The surface this binder covers on HigB, a bacterial endoribonuclease, is formed by helices and adjoining loops, with aromatic side chains lying among lysines and acidic residues. The binder is a 78-residue miniprotein that meets it with its first and third helices.

Target sequence: MEVRLSDMELRFKSKGLKCLYDGEPGGVPSEMVGKLKKLLFALENAETLEQLRKFPGWKLHPLKGGSKDWWSLTVTGNWRLVFRYHEGTNTATGLDLIDYH

Starting binder: QRRALERIKRLVTRVLMNPNVSRKRILRVRMKIRRIIERNNIRSAKAPRGQSVIDVMIREAPENGADSDEDEDDDDDQ

Co-folded model of the target and the binder:
């Protein structure tokens, strides 16, 4: 099996996250900008989702409760970066910032 | 240009994965990335995002030099 060297494709549900990814941070809470930059950078440069498990504080895990292929990364406090992962195309879709209250 | 982008990716990812990396080492990575961008005239948006992440890490790194190793060598200079 050939190892893919292509970066992960990111598709956003949150416009604020998309703007941050494009260099405009004003659409997300300012205290999260640094962490979100790290998360998005690691995500876009991941060759596999599993590479993200090497970041212990990020707590990569699948979401329970029905939607298969959805994953969560910890941002801060109750906030999570969630996305659906498509292994065959190495694509993360529906990227969104969620407050688990 | 692709090869230069891969080097930037590795440099940033390696410091990002190491929560105990010294501020001095992060500063050296920043300089390496700036040189790669300048020498290769890189236009990809991935390069500015890599620099932005490094700047975040510099702001977050402790300034205490207790874990700074001036004698730690340059076998990372590929």
């Amino acid at each position: 099996m050939e190892v893919r060297l292509s970066d992960m494709e990111l598709r956003f549900k949150s416009k604020g996250l998309k703007c941050l990814y494009d260099g405009e941070p004003g659409g997300v809470p300012s205290e999260m900008v640094g962490k979100l930059k790290k998360l998005l950078f690691a995500l876009e440069n991941a060759e596999t989702l599993e590479q993200l498990r090497k970041f212990p504080g990020w707590k990569l895990h699948p979401l329970k409760g029905g939607s298969k292929d959805w994953w969560s990364l910890t941002v801060t406090g109750n906030w999570r970066l969630v996305f659906r992962y498509h292994e065959g195309t190495n694509t993360a879709t529906g990227l969104d910032l969620i407050d688990y209250h | 240009q692709r090869r230069a982008l891969e080097r930037i990716k590795r440099l940033v990812t390696r410091v990002l994965m190491n929560p105990n990396v010294s501020r001095k080492r992060i500063l050296r990575v920043r300089m390496k990335i700036r040189r790669i961008i300048e020498r290769n005239n890189i236009r990809s948006a991935k390069a500015p995002r890599g620099q932005s992440v490094i700047d975040v890490m510099i702001r977050e790194a402790p300034e205490n030099g207790a874990d700074s190793d001036e004698d730690e060598d340059d076998d990372d200079d590929q």

Structures and outcomes here are all computed, so each verdict comes from a prediction rather than an experiment. Every variant is made by substituting binder residues in the best design so far.

Is predicted complex formation favoured or disfavoured by M to K at position 17? Strongly disfavoured. In helix 1, methionine rests against target K54 and F55. Lysine finds no steady partner, and the binder sits differently. The cost may reflect that rearrangement more than a strict need for methionine.

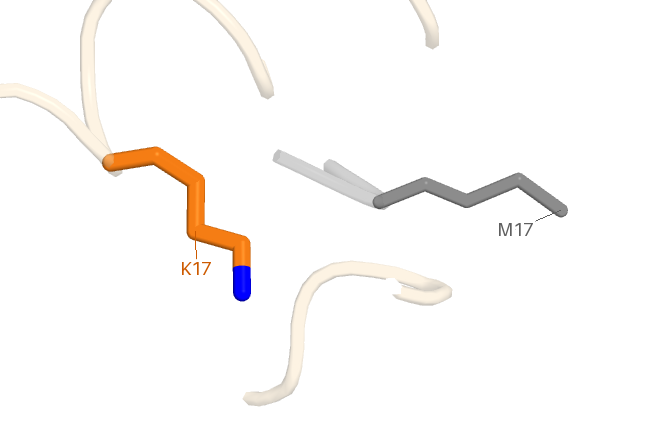
M to K at position 17, with the old binder laid onto the new pose; close-ups show old side chains gray, new ones orange and target residues (none here) blue. The close-ups each come from a single predicted structure, whose polar contacts are dashed; the text goes by what most predictions agree on, which may be fewer bonds.

Is predicted binding enhanced by E to L at position 6 with E to R at position 60? No, greatly diminished. Binder E6 lay near the like charge of target D7, while E60, in helix 3, formed a salt bridge with target K38. Neither replacement makes steady contact, and the pose shifts. Reversing the charge opposite K38 is a plausible cause, though it is not tested alone.

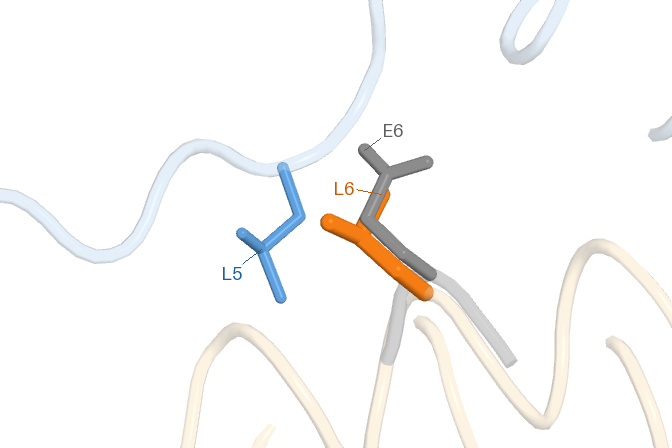
E to L at position 6, with target L5.

Briefly: E to D at position 6 and modelled binding? No real effect. The shorter acid in helix 1 no longer sits close to target D7, but it gains no partner either.

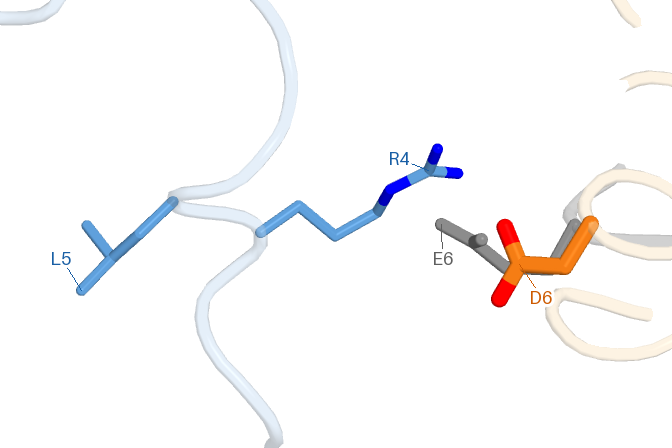
E to D at position 6, with target R4 and L5.

Do S to A at position 52 and D to N at position 69 favour or disfavour the predicted complex? They favour it, and both are carried forward. Binder position 52, in helix 3, gives up a hydrogen bond to target K37, while loop position 69 has no lasting contact before or after. The contacts do not explain the gain.

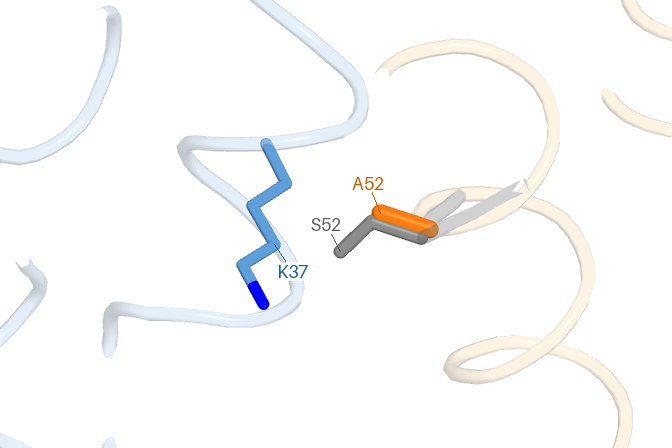
S to A at position 52, with target K37.

Is computed binding enhanced by R to K at position 49? No, diminished. This helix 3 arginine hydrogen-bonds to target Y21, forms a salt bridge with target E44 and lies against both. Lysine holds only Y21, suggesting that arginine's broad, flat tip spans the pair better.

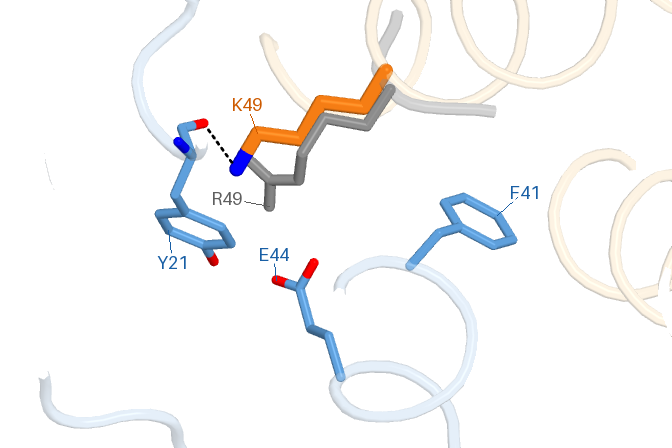
R to K at position 49, with target Y21, F41 and E44.

What does P to W at position 19 do to predicted binding? Impairs it severely. The loop proline had no steady target contact, yet with tryptophan the binder cannot be placed reliably. Proline's rigidity may shape the loop, or the large ring may not fit.

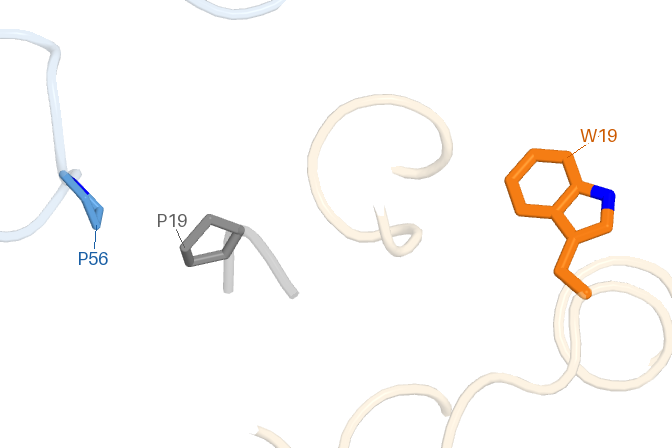
P to W at position 19, laid onto the earlier pose, with target P56.

Is modelled complex formation favoured or disfavoured by L to W at position 16 with V to E at position 53? Heavily disfavoured. Binder L16 nestled against target K38 and F55, and binder V53 against target K37, K38 and F41. No dependable arrangement now emerges. Extra bulk, a buried charge or both could disrupt this hydrophobic centre.

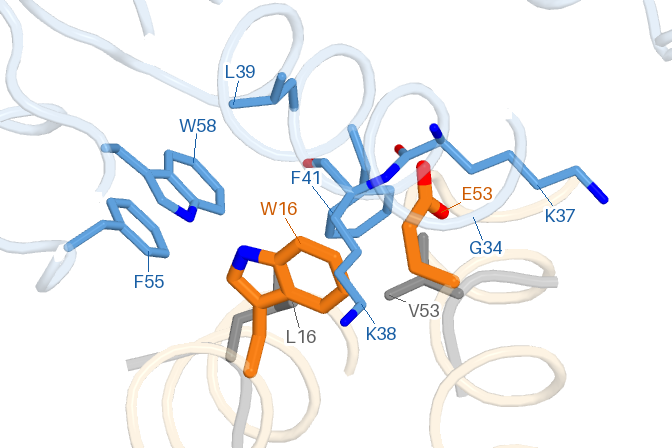
L to W at position 16 and V to E at position 53, laid onto the earlier pose, with target residues including K38, F41 and F55.

Are R to M at position 49 and V to K at position 56 expected to enhance binding? No, they sharply diminish it, leaving the binder's placement uncertain. Methionine cannot reproduce arginine's salt bridge to target E44. Further along helix 3, valine sat against target G34, where a long, charged lysine may be hard to accommodate. Either substitution could be responsible.

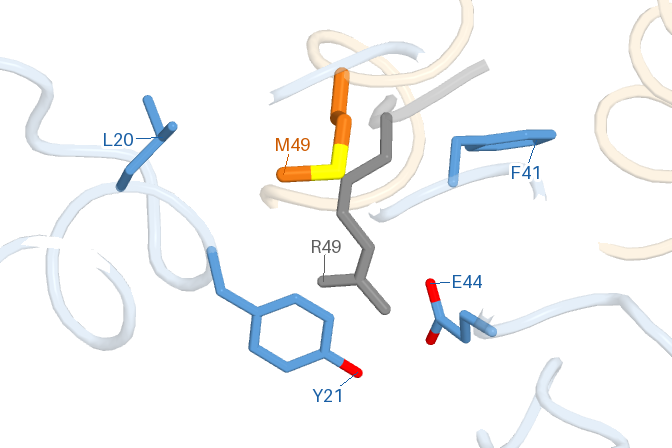
R to M at position 49, with target L20, Y21, F41 and E44.

Briefly: K to R at position 46, R to K at position 49, and predicted binding? The pair impairs it. In helix 3, position 46 trades contact with target S6 for a salt bridge to target D7. Binder K49 reaches target Y21 and this time pairs with target E44, but lacks arginine's packing against that glutamate. Charge alone seems insufficient here.

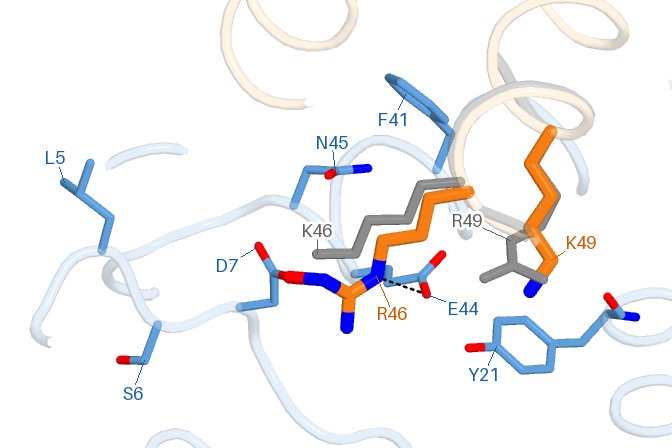
K to R at position 46 and R to K at position 49, with target residues including S6, D7, Y21 and E44.

Is the computed complex favoured or disfavoured by L to Y at position 5 with M to E at position 57? Disfavoured. In helix 1, tyrosine adds a hydrogen bond to target N45 where leucine had no steady contact. In helix 3, glutamate forms a salt bridge with target K38, which methionine only grazed. These gains leave the result unexplained, though stripping water from polar groups may cost more than the bonds repay.

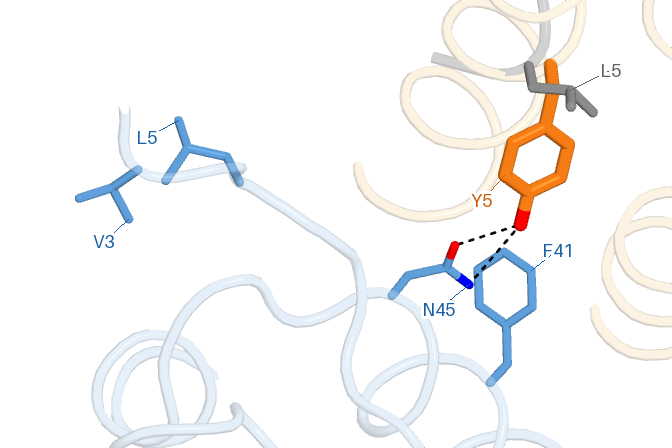
L to Y at position 5, with target V3, L5, F41 and N45.

Is predicted binding enhanced by E to L at position 6 alone? No, essentially unaltered. Leucine removes a negative charge near target D7 and E47 without making a contact of its own. This points to position 60 as the likelier problem in the earlier pair, although the background has since changed.

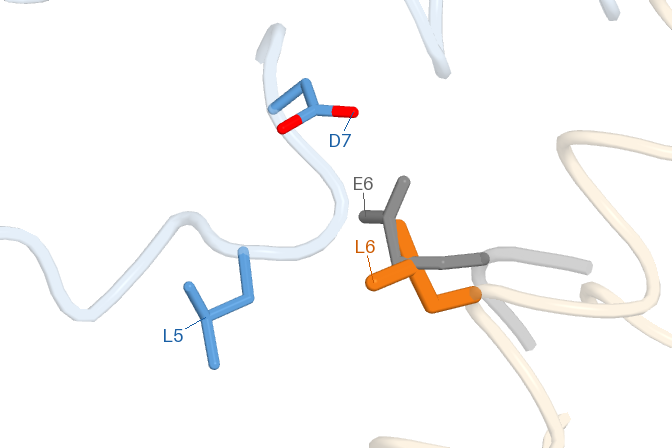
E to L at position 6, with target L5 and D7.

In short: P to R at position 48 and modelled binding? Improves it, and this variant becomes the best design so far. Neither residue touches the target consistently, so the effect may be indirect. Replacing proline could alter helix 3 just beside binder R49.

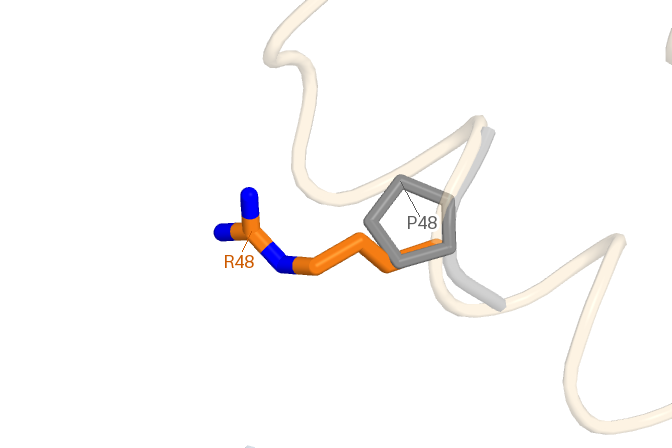
P to R at position 48, with no target residue near enough to draw.

Is predicted complex formation favoured or disfavoured by V to Y at position 12? Strongly disfavoured. Both side chains reach from helix 1 to target F41, but with tyrosine, binder L16 leaves target K38 and F55 for target F41 and A42. The larger ring appears to disturb the neighbouring fit.

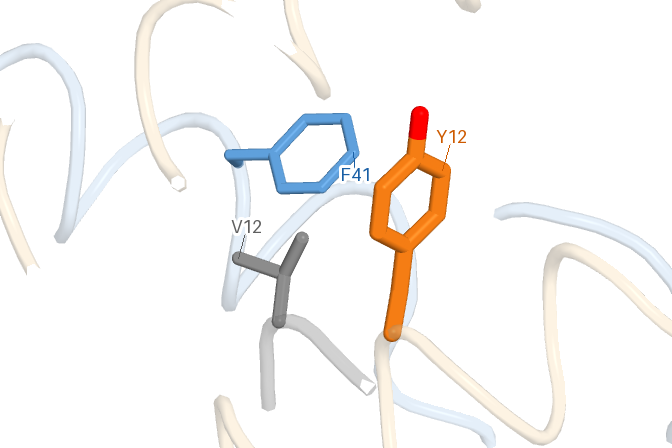
V to Y at position 12, with target F41.

Is computed binding enhanced by T to W at position 13 with M to H at position 17? No, about the same. Threonine in helix 1 only brushed target F41 and F55, whereas tryptophan spreads over a target patch including L5, A42, Q51 and F55. Histidine keeps methionine's partners, while binder V53 loses target K37. The broader contact brings no evident advantage, and the pair is not kept.

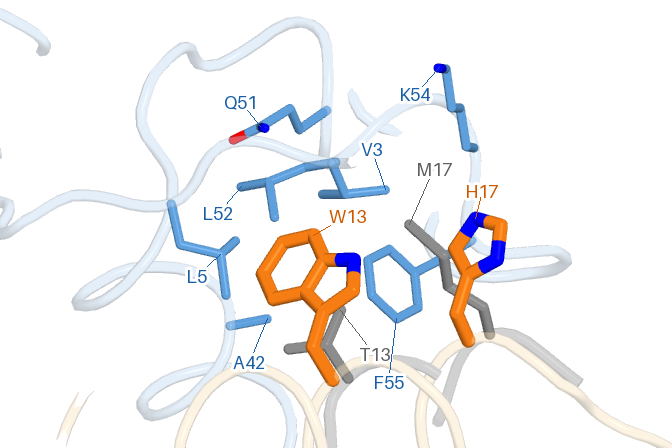
T to W at position 13 and M to H at position 17, with target residues including A42, Q51, K54 and F55.

How do M to D at position 17 and R to F at position 49 affect predicted binding? They impair it. Aspartate forms a salt bridge with target K54 but loses target F55. Phenylalanine lies against target Y21, K37, L40 and F41, giving up the hydrogen bond to Y21 and all contact with target E44. This fits a preference for arginine, although the two effects cannot be separated.

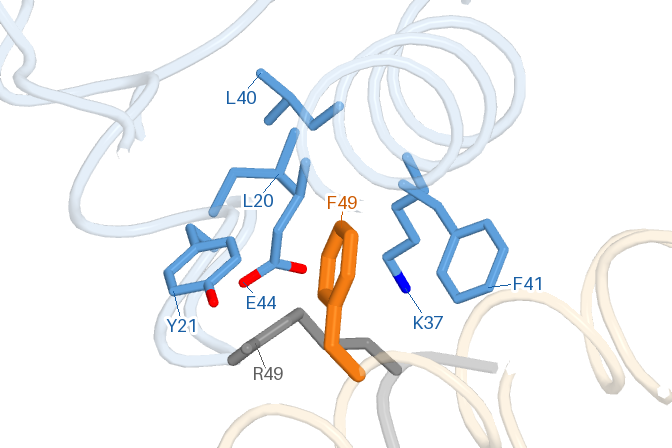
R to F at position 49, with target residues including Y21, K37, F41 and E44.

On the best design so far, is the modelled complex favoured or disfavoured by M to K at position 17? Neither; formation is largely unaffected. Lysine loses methionine's contact with target K54 but stays against target F55, presumably through its hydrocarbon stem. A substitution that was very costly at the start is tolerated in a binder carrying R48, A52 and N69.

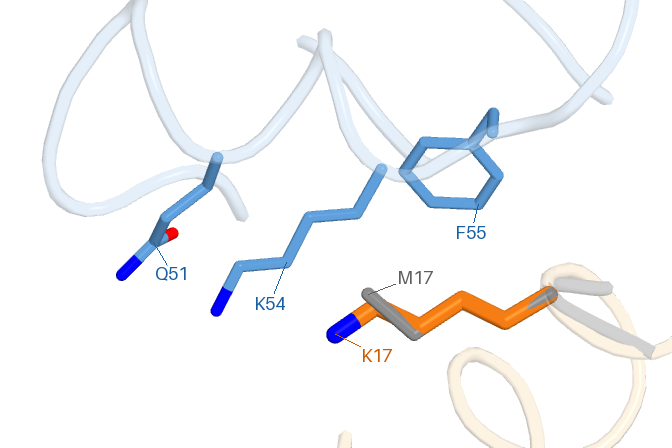
M to K at position 17, with target Q51, K54 and F55.

Is predicted binding enhanced by E to D at position 60? No, virtually unchanged. The shorter acid keeps the salt bridge to target K38, suggesting that charge matters more than reach here.

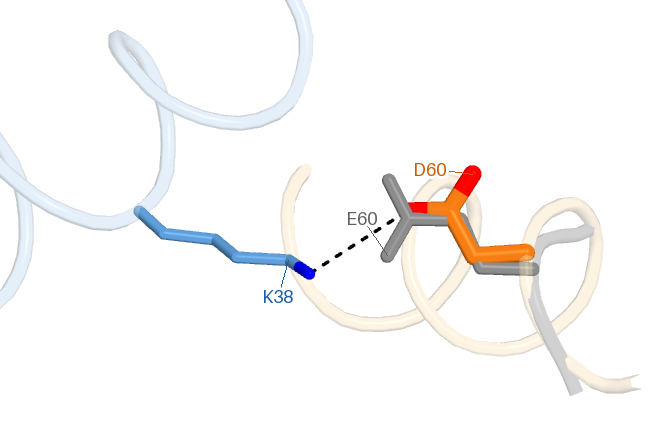
E to D at position 60, with target K38.

The best design overall carries P to R at position 48, S to A at position 52 and D to N at position 69. Its interface is modelled with confidence and its predicted binding is far better than at the start, although none of the new side chains makes steady contact with the target.

Final binder: QRRALERIKRLVTRVLMNPNVSRKRILRVRMKIRRIIERNNIRSAKARRGQAVIDVMIREAPENGADSNEDEDDDDDQ

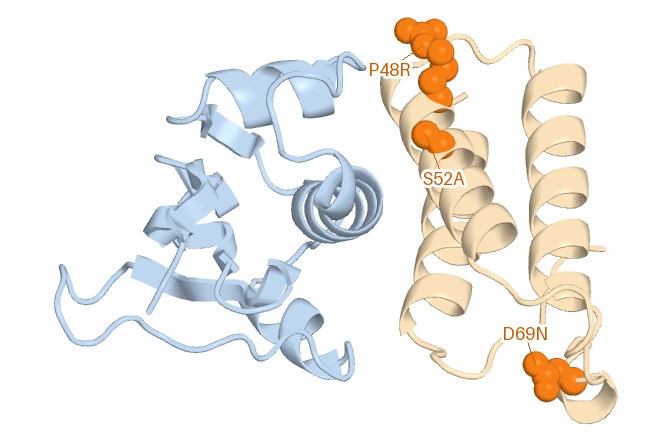
The final complex, with the target pale blue, the binder pale orange and the substituted side chains as orange spheres.

For this face of HigB, the predictions favour a centre of modestly sized hydrophobic side chains: binder V12, L16 and V53 against target K38, F41 and F55, and binder V56 over target G34. Around it they favour complementary charges, with arginine at binder position 49 spanning target Y21 and E44, either acid at position 60 facing target K38, and binder K9 and K46 paired with target D7.

Binder position 6 is permissive, while position 17 seems to tolerate change when contact with target F55 survives. The predictions argue against large aromatics at positions 12 and 19 and against replacing binder R49. With less certainty, because these substitutions came in pairs, they also discourage bulk at 16, charge at 53 or 56, and a positive side chain at 60.